# Design review: an antibody Fv against a MazG domain protein

The target was NTP pyrophosphohydrolase MazG putative catalytic core domain-containing protein.

Target sequence: MNSLDTFNSIKDKHHTNMNAIGYTHWLWVEEMGWHNTTLLEKLALVTSEVGEAVNECRGEEPTYDFQYELADIVLRVMDIAADCNIDLYKAIMTKIGTNISKGNYKKRSK

Starting Fv, numbered sequentially along each chain: VH: QVQLQQPGTELVNPGASLKMSCKTSGYANTYYYIHWVKQTPGQGLEWIGAIHFSSGAASYSQKFKGKATLTTDTSSSTAYMQLSSLTSEDSAVYYCARSILNFLPYWGQGTSVTVSS VL: QIVLTQSPSSLAVSVGEKVTLSCKSSQSLFDSDSNNNKLAWYQQKSGRSPKLLLHWADFLESGVPDRFTGSGSGTDFTLTISSVKAEDLAVYYCQQYYDLPYTFGGGTKLEIK

The predicted pose of the binder on its target:
Amino acid sequence: MNSLDTFNSIKDKHHTNMNAIGYTHWLWVEEMGWHNTTLLEKLALVTSEVGEAVNECRGEEPTYDFQYELADIVLRVMDIAADCNIDLYKAIMTKIGTNISKGNYKKRSK
Amino acid sequence: QVQLQQPGTELVNPGASLKMSCKTSGYANTYYYIHWVKQTPGQGLEWIGAIHFSSGAASYSQKFKGKATLTTDTSSSTAYMQLSSLTSEDSAVYYCARSILNFLPYWGQGTSVTVSS
Amino acid sequence: QIVLTQSPSSLAVSVGEKVTLSCKSSQSLFDSDSNNNKLAWYQQKSGRSPKLLLHWADFLESGVPDRFTGSGSGTDFTLTISSVKAEDLAVYYCQQYYDLPYTFGGGTKLEIK
């Protein structure tokens, strides 16, 4: 399976410092005093960033700023993960592996 | 700002039990762990255990099973550690700490426990 | 459980000198699932709680001076203070968070001449 082989190669040979990025941003959010919100409120703010990303797509083409709205979505998710003691990198890699395995099984089983 | 407040000192009798507090503030989220660490001059720093604040699920170092019991009260934002059957060997400073990605950036000021003879 | 051995147990240096502290683990602290080393360094001054200096072996905590650096991987780790200041008088502990129970090294006491 080409996608599974590609995923395993990236996992083994190319690492990201996703947790370091998320923790660095979490530290700044904490310095600003912006962690005094509930988990549901934090998730609502992720949804707000999705709305801003949609606005950047309302024209014929996505705007240049669309890339930064995507970054905002990711940064808010990373902040939640750090705040909740979740290793987001590990969770993502586990989920990718599971999704690929389920997809390949379903295709083979018909 | 994240803060962990502990009582400064506790003087207790041998054989008694002691329940000490770790009051958390500066955040509304309850999906995190509180760790407990014992410090003595001869033993240094020893990890006692950790408890997930919202679920109450706890894990313990084998040395402290039967000695320490960890609990939480989400309504008061407080984690507790109870030490049973106190002896002079339980005289120490006890810290609570909050983990981020399992390392410990936030520590309480510590509770100094003295078990009188 | 994982044993951490720190050396030296104590040392005394003059202000401005370079200091290197060692932490050796009984097993590898490299977590291939997270692609990082699960080792932290703490500074503890007399009468105070421990203060996190570094985690993931070499990630410098916010607000910690850059004269502190961490290095090493697997079983051998080093904390370096490039130019010691009088305020660096403390005990330094390494700690592994690779496996439960988490464990600390015995500490290195740094004194200033």
């Amino acid at each position: 399976m080409n996608s599974l082989d590609t995923f395993n190669s990236i996992k083994d040979k190319h690492h990201t410092n996703m947790n370091a990025i998320g923790y660095t941003h979490w530290l700044w959010v904490e310095e600003m005093g912006w962690h005094n919100t509930t988990l549901l409120e934090k998730l609502a703010l992720v949804t707000s960033e999705v709305g801003e990303a949609v606005n950047e797509c309302r024209g014929e083409e996505p705007t240049y700023d669309f890339q930064y709205e995507l970054a905002d979505i990711v940064l808010r998710v990373m902040d939640i993960a750090a705040d909740c003691n979740i290793d987001l990198y590990k969770a993502i890699m586990t989920k990718i592996g599971t999704n690929i395995s389920k997809g390949n099984y379903k295709k083979r089983s018909k | 700002q994240v803060q962990l407040q502990q009582p400064g000192t506790e003087l207790v009798n041998p054989g008694a039990s002691l329940k000490m507090s770790c009051k958390t503030s500066g955040y509304a989220n309850t999906y995190y762990y509180i760790h407990w660490v014992k410090q003595t001059p001869g033993q240094g720093l020893e990890w006692i255990g950790a408890i997930h604040f919202s679920s109450g699920a706890a894990s313990y170092s084998q040395k402290f099973k039967g000695k320490a019991t960890l609990t939480t009260d989400t309504s008061s934002s407080t984690a507790y550690m109870q030490l049973s059957s106190l002896t002079s060997e339980d005289s120490a400073v006890y810290y609570c700490a909050r983990s981020i990605l399992n390392f410990l950036p936030y520590w309480g000021q510590g509770t100094s426990v003295t078990v009188s003879s | 459980q994982i044993v951490l051995t720190q050396s030296p147990s104590s040392l005394a240096v003059s202000v401005g000198e370079k200091v290197t502290l060692s932490c050796k683990s009984s097993q590898s602290l490299f977590d291939s699932d997270s692609n990082n080393n699960k080792l932290a360094w703490y500074q503890q001054k007399s009468g105070r709680s421990p203060k996190l200096l570094l985690h993931w072996a070499d990630f410098l905590e916010s607000g910690v001076p850059d004269r502190f650096t961490g290095s090493g991987s697997g079983t051998d780790f080093t904390l370096t203070i490039s130019s010691v200041k009088a305020e660096d008088l403390a005990v330094y502990y390494c700690q592994q968070y690779y496996d439960l129970p988490y464990t600390f090294g015995g500490g290195t006491k740094l004194e200033i001449k």

All structures and binding outcomes here were computed predictions, with no experiment behind them.

## The heavy-chain loops and CDR-L2

Trial 1 combined heavy-chain Ala28→Tyr, Asn29→Leu and Pro105→Met, and the predicted verdict was detrimental. Ala28 had rested against target Thr37 and Thr38, Asn29 had hydrogen-bonded to target Asp83, and Pro105 had grazed target Tyr23. The variant could not be placed reliably, so its contacts were unknown. Leucine's inability to form that side-chain bond was one possible cause.

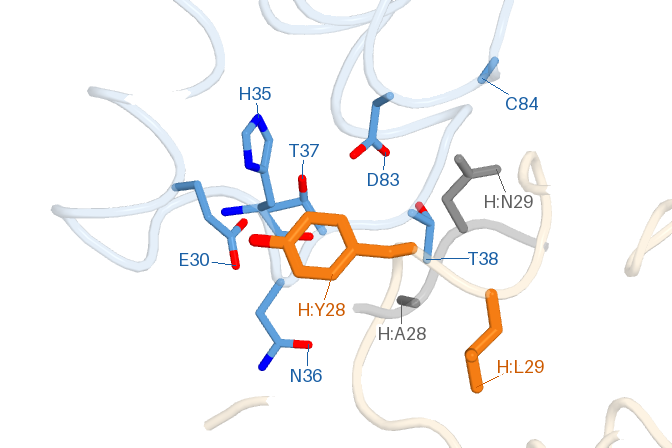
Heavy-chain Ala28→Tyr and Asn29→Leu, overlaid on the earlier pose near target Thr37, Thr38 and Asp83, with old side chains gray, new ones orange and target residues blue. These views use one predicted model apiece and draw its polar contacts as dashes; a bond that most other predictions lack is treated as absent in the text.

With heavy-chain Ile100→His in trial 2, the binder's hold was predicted to loosen. Isoleucine had lain against target Tyr23 and Trp26, and no dependable pose emerged with histidine. This lone replacement suggested that the aromatic patch suited a branched hydrocarbon better than a polar ring.

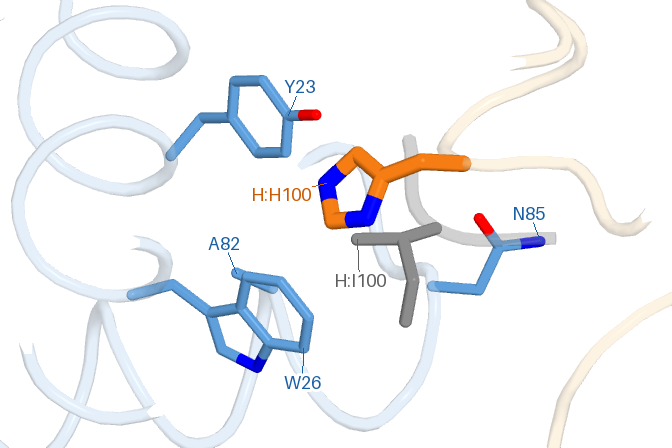
Heavy-chain Ile100→His beside target Tyr23, Trp26 and Ala82.

Trial 3 set heavy-chain Arg98→Gly with light-chain Phe59→Leu and Ser62→Gly against the best design so far, and the prediction came out worse. Arg98 had formed a salt bridge with target Asp83 and bonded to its backbone. Phe59 had covered target Ala20 and Tyr23, while Ser62 had met target Leu27 and Glu31. The new pose was uncertain, and any of these smaller side chains could have been responsible.

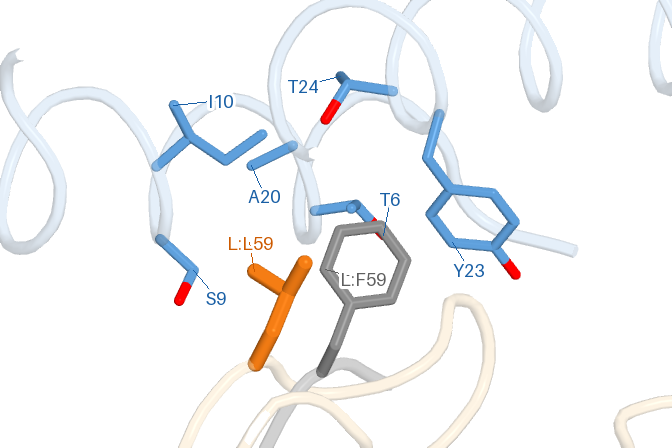
Light-chain Phe59→Leu near target Ala20, Tyr23 and Thr24.

## Around target Asn85 and Tyr23

The thing to know about trial 4, heavy-chain Ser99→Val and Asn102→Pro with light-chain Asn35→Gly, was that it weakened the modelled interaction. Ser99 and Asn102 had both hydrogen-bonded to target Asn85, whereas Asn35 had no steady partner. No trustworthy pose resulted. Valine lacks a hydroxyl and proline a backbone NH, so disrupted bonding to target Asn85 was a plausible cause.

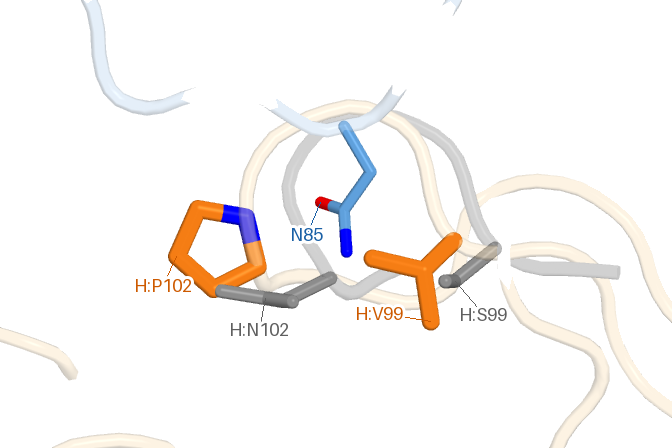
Heavy-chain Ser99→Val and Asn102→Pro beside target Asn85.

My read on trial 5, heavy-chain Asn102→His with light-chain Asn35→Ser and Ser62→His, was a probable loss in predicted affinity. Asn102 had bonded to target Asn85, and Ser62 to target Glu31. Histidine can also form hydrogen bonds, but its ring may not have matched the spacing. The variant's placement was too uncertain to check.

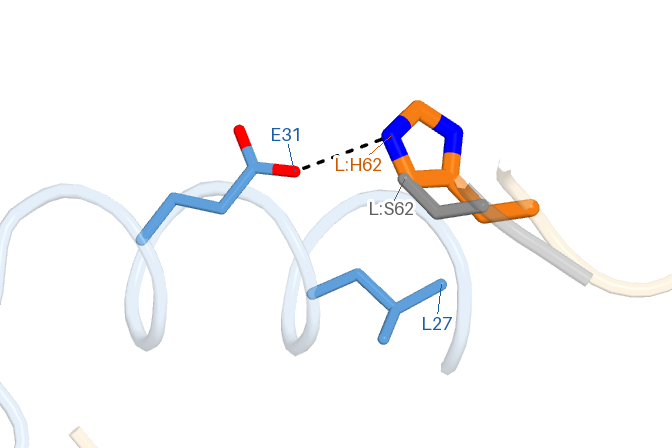
Light-chain Ser62→His beside target Leu27 and Glu31.

Trial 6 introduced heavy-chain Arg98→Lys and Ile100→Met with light-chain Glu61→Leu, and the computed verdict was detrimental. Its binding geometry was unresolved. Lysine kept the charge that had faced target Asp83 but lacked arginine's forked hydrogen-bonding group. Methionine offered target Tyr23 and Trp26 a more flexible partner, and leucine could not reproduce glutamate's bond to that tyrosine.

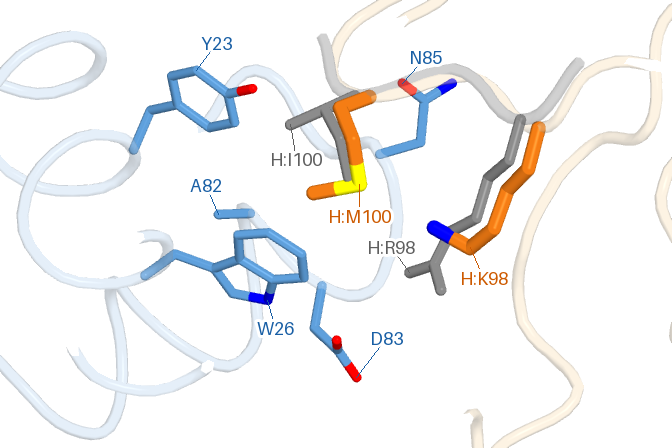
Heavy-chain Arg98→Lys and Ile100→Met near target Tyr23, Trp26 and Asp83.

Once trial 7 put in heavy-chain Leu101→Tyr and Asn102→Pro with light-chain Lys38→Tyr, the grip was expected to slacken. Leu101 had touched target Asn19 and Asp87 and, like Asn102, had bonded through its backbone to target Asn85. Lys38 had only brushed target Asp87. No reliable pose emerged, but the proline shared with trial 4 was a reasonable suspect.

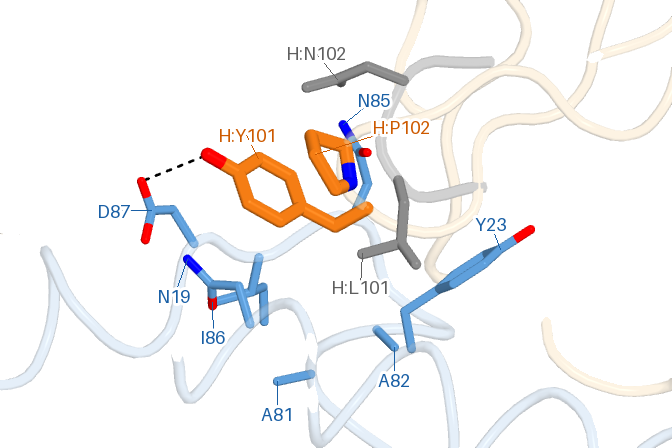
Heavy-chain Leu101→Tyr and Asn102→Pro near target Asn19, Asn85 and Asp87.

Compared with the best design so far, trial 8's light-chain Asn35→Phe, Glu61→Ile and Ser62→Glu gave a worse prediction. Isoleucine removed the group that had hydrogen-bonded to target Tyr23. Glutamate, replacing a serine bonded to target Glu31, may have brought like charges together, though there was no credible pose to confirm it.

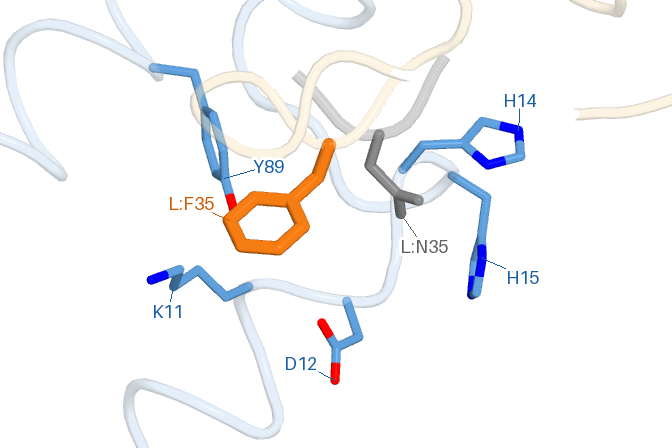
Light-chain Asn35→Phe with target His14, His15 and Tyr89.

## CDR-H1 and the adjoining CDR-H3

The main point about trial 9, heavy-chain Tyr31→Asp, was that it weakened the predicted interaction. Tyrosine had leaned on target Cys84 and Ile86, and the variant found no convincing placement. A short, charged side chain probably could not cover this nonpolar patch as the ring had.

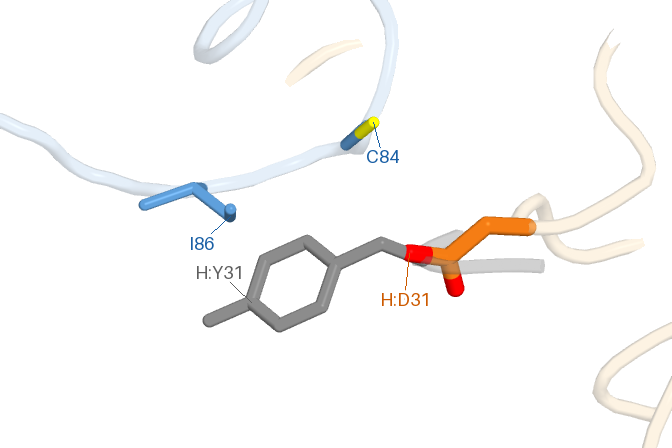
Heavy-chain Tyr31→Asp beside target Cys84 and Ile86.

I read trial 10, heavy-chain Arg98→Ile and Pro105→Gly with light-chain His55→Asn, as a likely drop in computed affinity. Isoleucine could not pair with target Asp83 as arginine had. The other replacements removed rings near target Tyr23, which framework residue His55 had contacted and Pro105 had skimmed. The new contacts could not be established.

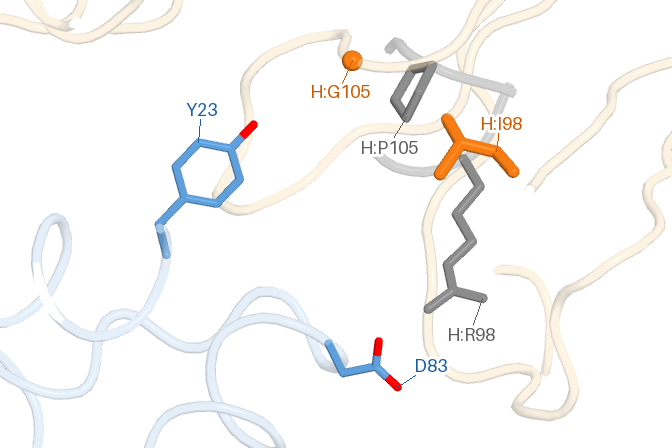
Heavy-chain Arg98→Ile and Pro105→Gly with target Tyr23 and Asp83.

Trial 11, heavy-chain Ile100→Leu and Asn102→His with light-chain Asp33→Gln, was judged detrimental to predicted binding. Ile100 had met target Tyr23 and Trp26, Asn102 target Asn85, and Asp33 target Lys90. The pose became unreliable. Leucine preserved hydrophobicity, so its different shape, or either companion replacement, may have been at fault.

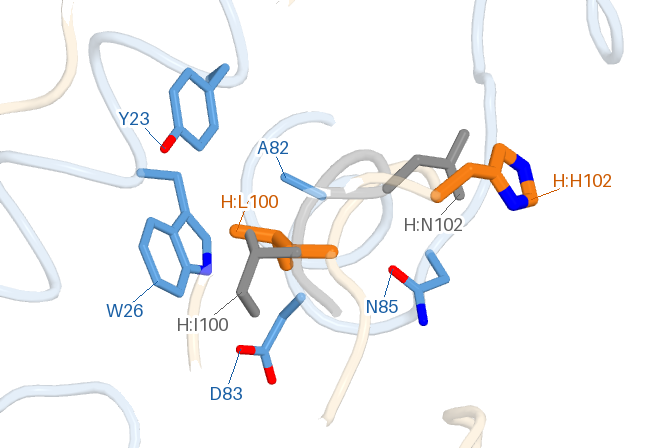
Heavy-chain Ile100→Leu and Asn102→His near target Tyr23, Trp26 and Asn85.

With heavy-chain Tyr27→Phe, Ala28→Gly and Tyr32→Gly present in trial 12, the modelled hold loosened. Ala28 had sat against target Thr37 and Thr38, while Tyr27 had scarcely reached target His35 and Asn36, and Tyr32 target Asp83. These light contacts explained little, and the variant had no clear pose. The glycines may have made the loop too flexible.

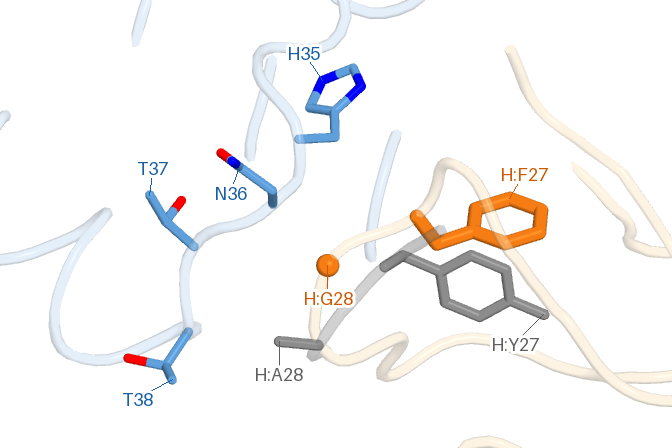
Heavy-chain Tyr27→Phe and Ala28→Gly near target His35, Asn36, Thr37 and Thr38.

Trial 13 set heavy-chain Tyr27→Arg against the best design so far, still the starting Fv, and the prediction came out better. Where tyrosine had only grazed target His35 and Asn36, arginine formed a salt bridge with target Glu30. Its length and positive charge apparently turned a marginal position into a useful one. The replacement was carried forward.

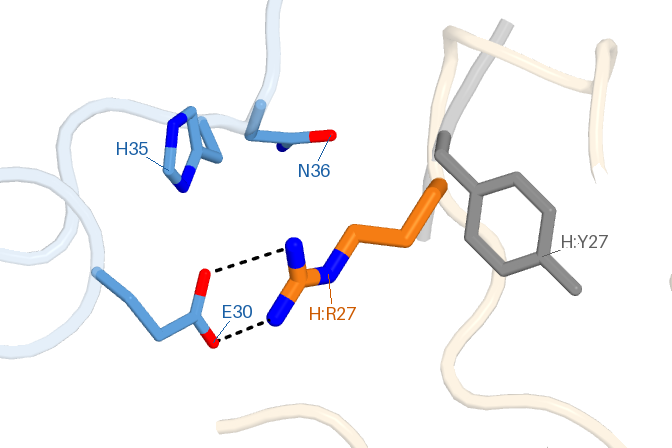
Heavy-chain Tyr27→Arg with target Glu30, His35 and Asn36.

## Along the target's Tyr23 helix

The thing to know about trial 14, heavy-chain Leu101→Tyr and Pro105→Lys with light-chain Phe59→Tyr, was that it strengthened the predicted interaction. Heavy-chain Tyr101 kept leucine's contact with target Asn19 and its backbone bond to Asn85, and also reached target Tyr23, Ala82, Ile86 and Asp87. Heavy-chain Lys105 hydrogen-bonded to target Tyr23, which proline had only skimmed, and lay against Trp26. Light-chain Tyr59 kept most of phenylalanine's packing, traded target His14 for Leu27 and bonded to target Thr24, presumably through its hydroxyl.

Elsewhere, heavy-chain Arg27 gained a salt bridge with target Asp83 and contact with His35. Heavy-chain Val2 lost its bond to target Glu30, heavy-chain Asn29 its contact with target Leu39, and light-chain Lys38 a salt bridge with target Asp87. All three replacements were kept, although none could be credited alone. Heavy-chain Tyr101 had also appeared in trial 7, suggesting that its company there had been the problem.

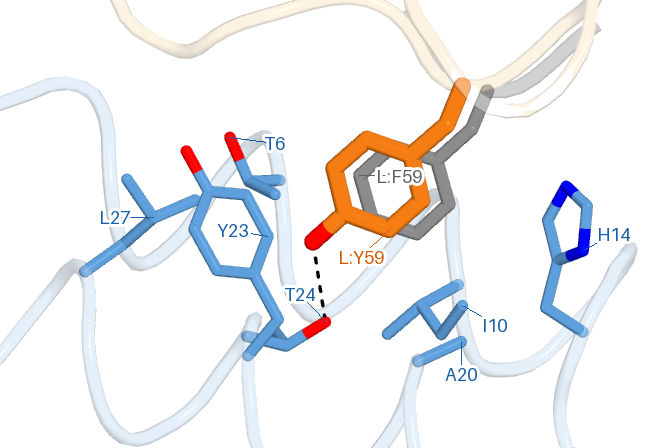
Light-chain Phe59→Tyr among target Thr6, Ile10, Tyr23, Thr24 and Leu27.

## The target loops at His15 and Asn85

My read on trial 15, heavy-chain Tyr33→His with light-chain Ser34→Gln and Asn36→Glu, was a probable gain in predicted affinity. His33 hydrogen-bonded to target Asn85, where tyrosine had simply rested. Gln34 kept serine's bonds to target Asn17 and Asp87, adding a bond to target Asn19 and contact with Tyr89. Glu36 bonded to target His15 and Asn17, whereas asparagine had hardly reached the latter.

Heavy-chain Asn29 lost its bond to target Asp83 but regained target Leu39, and heavy-chain Ile100 picked up target Ala82. Light-chain Asp31 and Asp33 let go of target Lys90, with Asp33 now meeting target Tyr89. The added polar contacts seemed to outweigh the losses, and the whole set was carried forward.

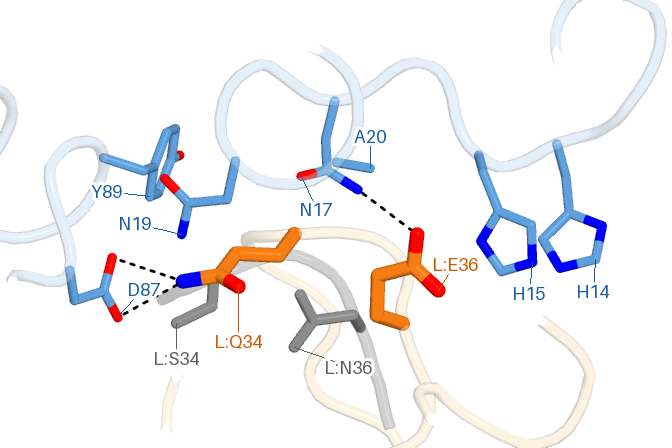
Light-chain Ser34→Gln and Asn36→Glu near target His15, Asn17, Asn19, Asp87 and Tyr89.

Trial 16 introduced heavy-chain Tyr32→Trp, and the predicted effect was inconsequential. Both rings only brushed target Asp83 and Cys84, so the extra bulk apparently found nothing more to engage. Tyrosine was retained.

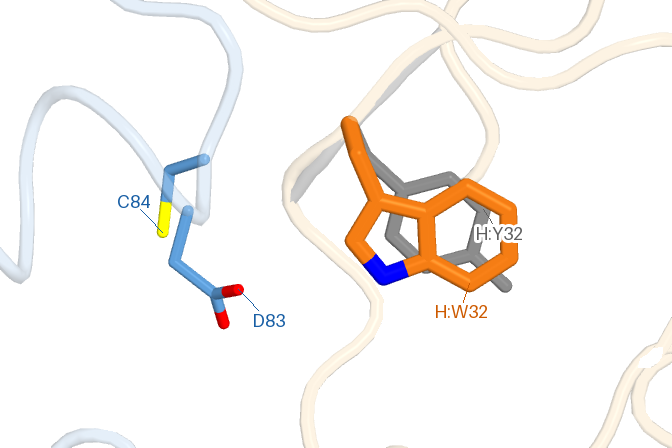
Heavy-chain Tyr32→Trp beside target Asp83 and Cys84.

## The interface as a whole

The best design came from trial 15. It carried heavy-chain Arg27, His33, Tyr101 and Lys105 with light-chain Gln34, Glu36 and Tyr59. It was predicted to be far better than the start, although its modelled interface was only moderately confident.

Final sequence: VH: QVQLQQPGTELVNPGASLKMSCKTSGRANTYYHIHWVKQTPGQGLEWIGAIHFSSGAASYSQKFKGKATLTTDTSSSTAYMQLSSLTSEDSAVYYCARSIYNFLKYWGQGTSVTVSS VL: QIVLTQSPSSLAVSVGEKVTLSCKSSQSLFDSDQNENKLAWYQQKSGRSPKLLLHWADYLESGVPDRFTGSGSGTDFTLTISSVKAEDLAVYYCQQYYDLPYTFGGGTKLEIK

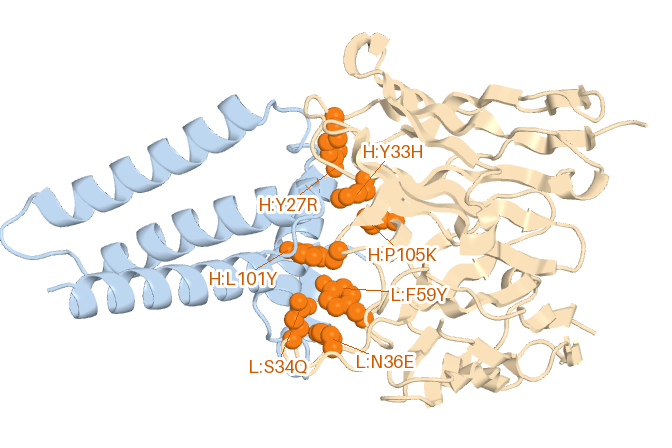
The final complex, with the target pale blue, the binder pale orange and side chains that differ from the start as orange spheres.

The predictions favored hydrophobic and aromatic cover for target Tyr23 and Trp26, supplied by heavy-chain Ile100, Tyr101, Phe103 and Tyr106 and light-chain Trp56 and Tyr59. Heavy-chain Tyr31 did the same for target Cys84 and Ile86. Target Asn85 drew hydrogen bonds from heavy-chain His33, Ser99, Asn102 and the backbone of Tyr101. The acidic target residues Glu30 and Asp83 suited arginine at heavy-chain 27, with heavy-chain Arg98 holding the Asp83 backbone. Longer polar side chains at light-chain 34 and 36 reached target His15, Asn17 and Asn19, though they were tested only within a group.

The predictions most directly disfavored histidine at heavy-chain 100 and aspartate at heavy-chain 31, each a polar replacement on a packing surface. Combined trials also argued, less firmly, against replacing heavy-chain Arg98 or Asn102, replacing light-chain Glu61 or Ser62, and adding glycines to CDR-H1. Overall, they favored keeping the central packing and hydrogen bonds while extending side chains toward nearby polar partners.